The target was a carboxymuconolactone decarboxylase family protein from Nocardiaceae. Its site combined helical surfaces with a loop rich in proline and aromatic residues, and the binder was an 84-residue, four-helix minibinder. All structures and outcomes here were computed, and none was verified by experiment.

Target sequence: MPADQRERGLAMMDRVYGPGYHELVPPEEHSFPSAEETVRHLFGDIWSRPGLGMRERRLITIGATAMLGRADLLETQARGALLAGDLTAEELREIVLHLHFYVGWPNATSIMAAVEKVIRGS

Starting binder: SLEDLARRLVPYFSPDAPADDPESRRRLEEFLREVEDEAGSSQVRQHVANGIRIARSDPSATPEERERAAAWYARQLLRLGRRR

A model of the two together, with the target as the first chain:
Amino acid sequence: MPADQRERGLAMMDRVYGPGYHELVPPEEHSFPSAEETVRHLFGDIWSRPGLGMRERRLITIGATAMLGRADLLETQARGALLAGDLTAEELREIVLHLHFYVGWPNATSIMAAVEKVIRGS
Amino acid sequence: SLEDLARRLVPYFSPDAPADDPESRRRLEEFLREVEDEAGSSQVRQHVANGIRIARSDPSATPEERERAAAWYARQLLRLGRRR
């Protein structure tokens, strides 16, 4: 049960962030309790619930990350979305434009830079 | 060197790791920049930064859990950095 949920979480992390991402996740015996809950519960259950699809969940997550001003996290999320084909470069730019009016100009500037960096590297 | 960075990574997992003061934040950013430069990869930098962030934000982790995590992240830094 917990082992099955962990394996589902790792597989979902690969879908969310890109193939092979699970290799960056520590084995359970080398992990933190909070990280294990994130893997098992957030990725192993919540991301796969049918009420919202992957695309919608990505949009919500990007919005939350942008509000925090975490351009590093946003870069990882945008890259995963492009790799999965769930969002296009044009849509990522539209997301940045939309969020300018919600997250404030300093955050908006940093997330714009993160998104353009990802697009250029793709 | 990657070996030097792997050794320097370990203290960030300690419960005694530097506080969130401006000087400590600058040192961490410099360390992460060195990791990115030496590994040739912003993804490796983000992986290390994520491990340190988790270590700093998880008050329930025991010293043993922290030590095991630090060892794993140090080994992963060497492994991922040598792939360049």

The first step swapped E to Q at position 65, in binder helix 4, where the glutamate lay against target P33. For this variant, the predicted strength of binding grew, and it became the parent, the best design so far and the basis for further swaps. Q65 kept the proline contact, while binder Q46 lost a hydrogen bond to target E75. A neutral amide may have suited the nonpolar ring better than a charge did.

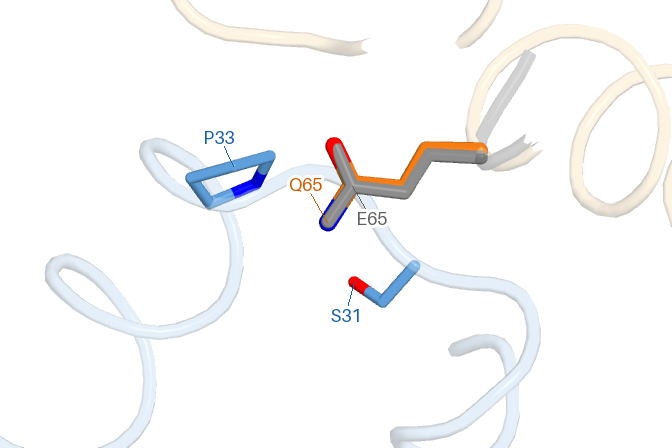
E to Q at position 65 beside target S31 and P33, with the old side chain gray, the new one orange and target residues blue. Only one of the repeated predictions is pictured each time, with dashes for its possible hydrogen bonds; the description keeps to bonds found in a majority of the models.

Next came R to H at position 53, in helix 3, where the arginine sat near the like charge of target R70. The swap left modelled binding about as it was, and the parent was kept. H53 touched and hydrogen-bonded to R70. Binder Q46 gained a hydrogen bond to the backbone of target L73, but binder Q76 lost one to that of target E23, so the changes may have cancelled.

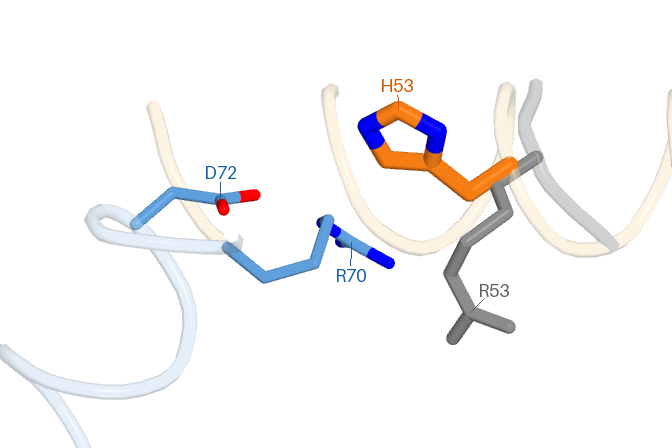
R to H at position 53, with target R70 and D72.

The third step changed R to L at position 66, a helix 4 residue resting on target F32. If tested, the variant was expected to come out far behind the parent. It could not be placed reliably on the target, which left its contacts unknown. Branched leucine was perhaps a poor substitute for a long, flexible, charged side chain.

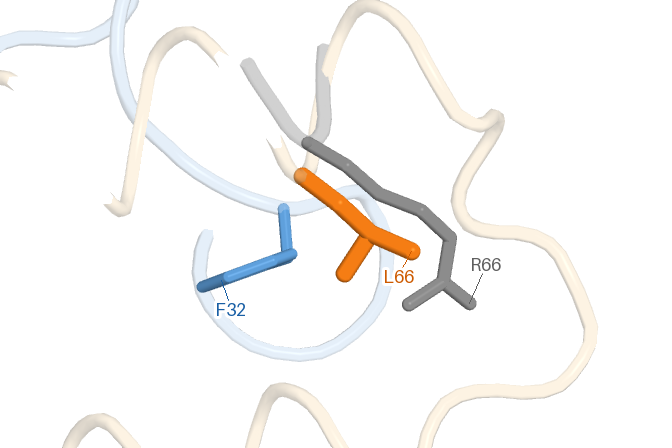
R to L at position 66, with target F32.

Two swaps followed together, I to V at position 54 and A to R at position 61. Binder I54, in helix 3, had touched target F32 and A35, and binder A61, in the following loop, also met F32. Introducing the pair sharply decreased predicted affinity, and no dependable bound arrangement emerged. Trimming one side chain or enlarging the other could have spoiled the enclosure of F32, but their effects were not separable.

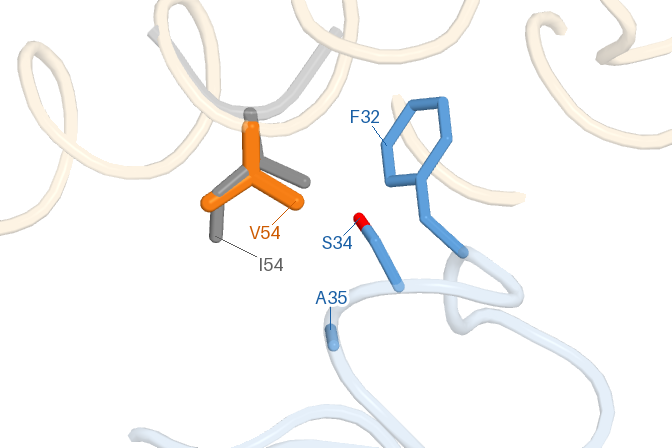
I to V at position 54, overlaid on the parent's pose, with target F32, S34 and A35.

The fifth step swapped S to A at position 60, a loop residue that only grazed target P33. Computed engagement of the target persisted essentially unchanged, and the swap was not adopted. A60 settled against P33 and binder R75 hydrogen-bonded to target H30, while binder R66 left target F32. These shifts apparently brought little net benefit.

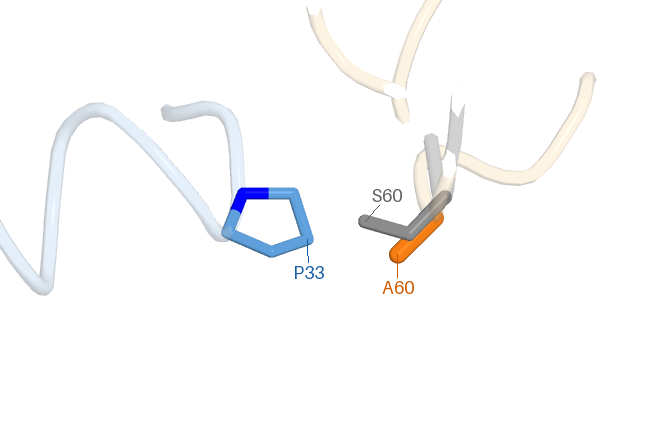
S to A at position 60, with target P33.

In helix 4, A to M at position 69 replaced a methyl group that lay against target F32. For this variant, the predicted strength of binding shrank greatly. Its position on the target was uncertain, but methionine plausibly took up room that the phenyl ring needed.

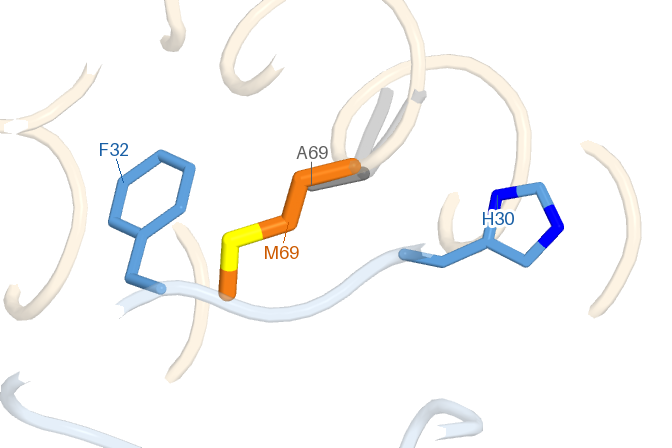
A to M at position 69, with target H30 and F32.

One turn along the helix, Y to V at position 73 replaced a ring that leaned on target P26. The effect was to weaken modelled binding severely, with no trustworthy complex to inspect. Aromatic rings pair well with proline, and valine probably lacked the reach and flat surface to do so.

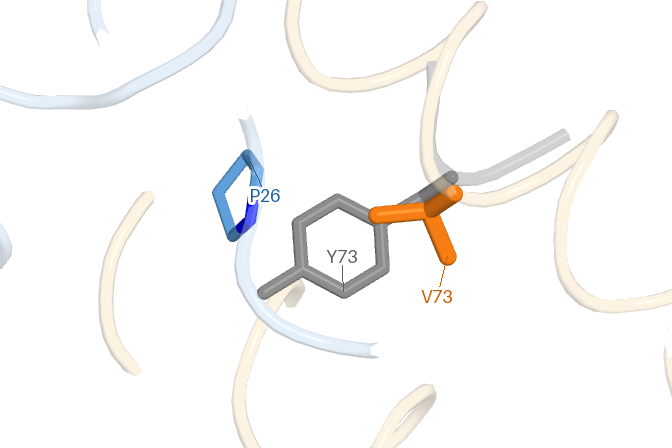
Y to V at position 73, with target P26.

The eighth step swapped Q to N at position 76, where the helix 4 glutamine hydrogen-bonded to the backbone of target E23. In a test, this variant was expected to finish far ahead of the parent, which it replaced. N76 kept the bond, binder R79 added another to the same backbone, and binder R66 lost its contact with target F32. The shorter amide may have drawn this end of the helix closer to the target.

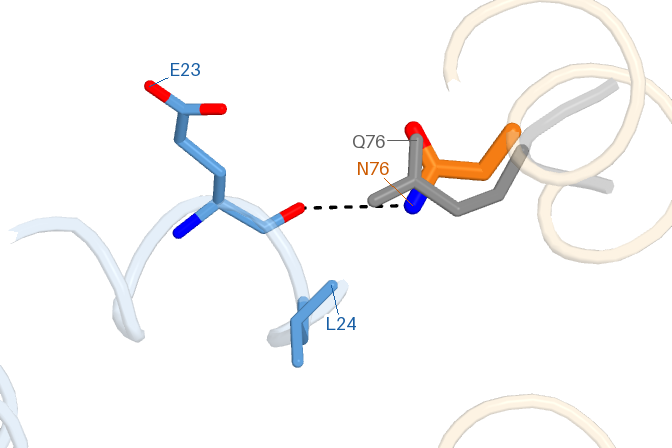
Q to N at position 76, with target E23 and L24.

The next step combined E to D at position 30 with Q to H at position 46. Binder E30, in helix 2, had no consistent target contact, whereas Q46, in helix 3, touched target D72 and in this parent hydrogen-bonded to target E75 and T76. Introducing both increased predicted affinity, and both were carried forward. H46 hydrogen-bonded to target Y21 and D72 and nestled against target Y21, L73 and T76. Binder Q43 shifted from target R79 to L24, and binder R53 came against target R70. As D30 still lacked a steady contact, the polar histidine ring seemed the likelier contributor, although neither swap was tried alone.

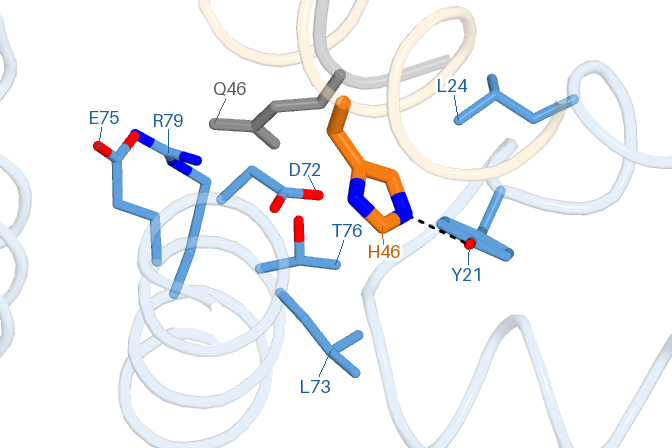
Q to H at position 46, with target Y21, L24, D72, L73, E75, T76 and R79.

The tenth step changed Q to K at position 65, where the glutamine rested on target P33. Computed engagement waned markedly, and the binder had no reliable placement. Glutamine had now outperformed both glutamate and lysine, suggesting a preference for a neutral residue here. Lysine may also have been repelled by binder R66 and R68.

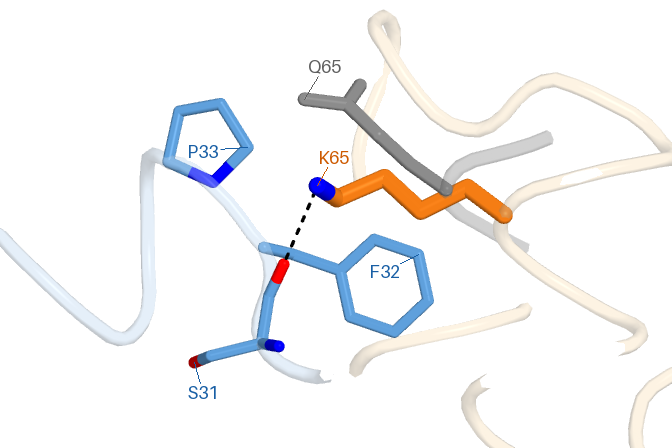
Q to K at position 65, with target S31, F32 and P33.

In helix 2, E to L at position 36 replaced the salt-bridge partner of target K117. For this variant, the predicted strength of binding shrank substantially. L36 made no lasting target contact, binder F13 left target F32, and binder H46 left target Y21. New packing of H46 against target D72, and of binder D58 and S60 against target P33, evidently did not compensate. The charge pair may have helped hold the whole binder in register.

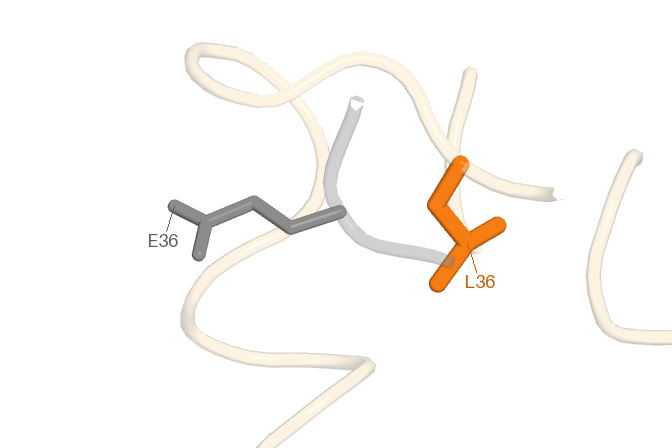
E to L at position 36, with the parent overlaid on the variant's pose and no target residue near enough to draw.

The twelfth step swapped A to V at position 55, a helix 3 residue touching target F32. Its effect was to weaken modelled binding greatly. V55 still met F32, but binder F13 no longer did, and binder H46 lost its packing against target Y21 and T76. The branched side chain probably wedged a close-fitting interface apart.

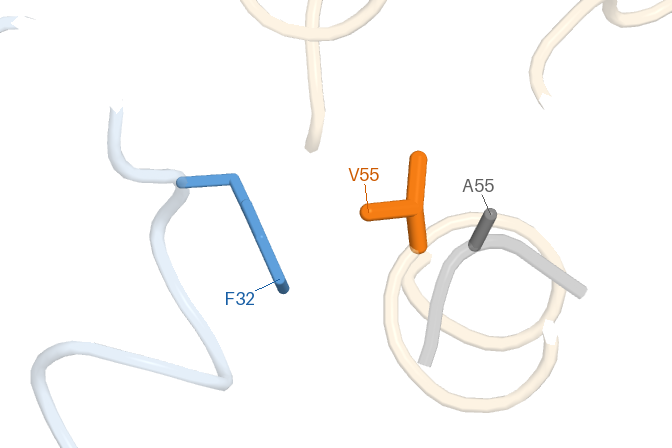
A to V at position 55, with target F32.

Then came Y to M at position 73, again replacing the tyrosine that lay on target P26. If tested, this variant was expected to trail the parent by a wide margin. M73 found no steady partner. Binder R53 and L80 came away from target R70 and L24, respectively, and binder R79 lost its bond to the backbone of target E23. Together with the valine result, this suggested that hydrophobicity alone was insufficient here.

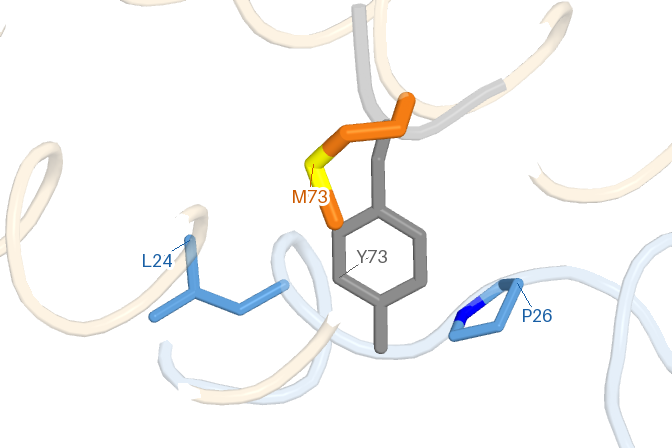
Y to M at position 73, with target L24 and P26.

The fourteenth step repeated R to H at position 53. The arginine now touched target R70, despite their like charges, and formed a salt bridge with target D72. Introducing histidine increased predicted affinity, and the variant became the parent. H53 kept the R70 contact without the repulsion or the salt bridge. Binder A49 met target D72, binder R66 returned to target F32, and binder R68 gained a backbone hydrogen bond to target H30. Because the same swap had earlier made little difference, any benefit from easing the repulsion seemed to depend on the swaps adopted in between.

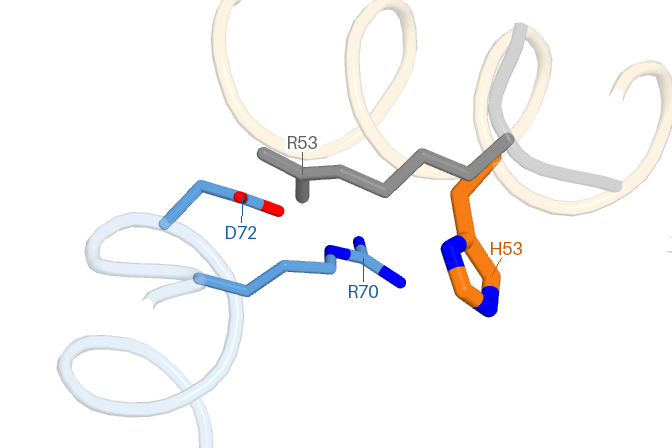
R to H at position 53, with target R70 and D72.

Another step paired Y to H at position 73 with L to P at position 80, helix 4 residues that touched target P26 and L24, respectively. Computed engagement waned steeply. H73 only brushed P26, and P80 had no stable contact. Binder R82 gained a salt bridge with target E23, but binder Q43 and A49 lost their packing, and H46 its hydrogen bond to target T76. The smaller ring, a helix distorted by proline, or both could have been responsible.

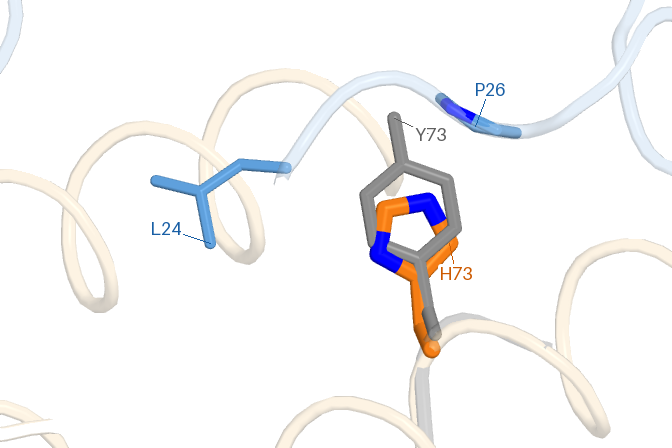
Y to H at position 73, with target L24 and P26.

In helix 1, F to D at position 13 replaced a ring that sat against target F32. For this variant, the predicted strength of binding shrank drastically, and no credible placement was found. Aspartate presumably removed aromatic packing while bringing a charge into a nonpolar cluster.

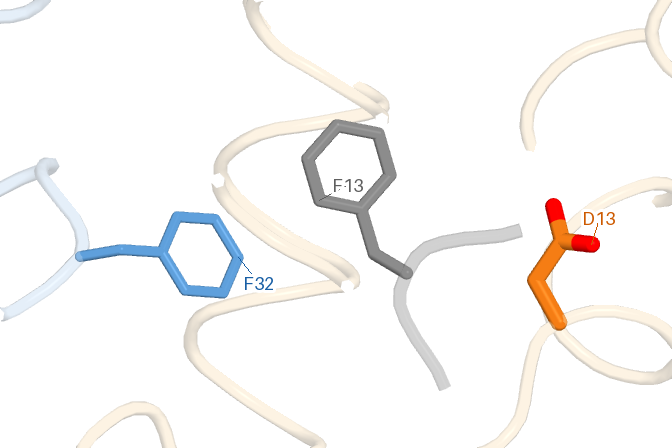
F to D at position 13, overlaid on the parent's pose, with target F32.

The best design came from the fourteenth step and carried D30, H46, H53, Q65 and N76. It was predicted to bind far better than the starting binder, through a confidently modelled interface.

Final binder: SLEDLARRLVPYFSPDAPADDPESRRRLEDFLREVEDEAGSSQVRHHVANGIHIARSDPSATPEQRERAAAWYARNLLRLGRRR

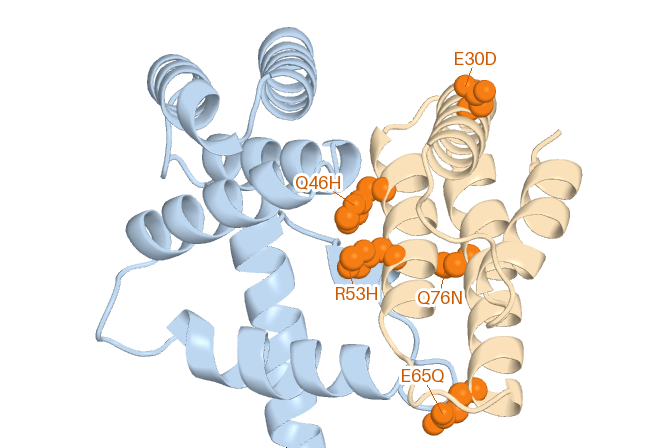
The whole final complex, with the target pale blue, the binder pale orange and side chains that differ from the start as orange spheres.

Overall, the predictions favored a snug nonpolar pocket for target F32, built from aromatic F13, aliphatic I54 and small alanines at binder positions 55, 61 and 69. They also favored broad rings along the target's proline-rich loop, with binder Y73 on target P26 and binder W72, which was never varied, beside it. The preferred polar features of the binder were a short amide at 76 for the backbone of target E23, a neutral amide at 65 beside target P33, and an acid at 36 for target K117. Histidine was favored at 46, near target Y21 and T76, though only tried alongside binder D30, and at 53, facing target R70, though only in the later parent. The predictions argued against crowding or charging the F32 pocket, replacing binder Y73 with an aliphatic residue, and placing lysine at 65 or leucine at 36 or 66, and less conclusively against proline within helix 4.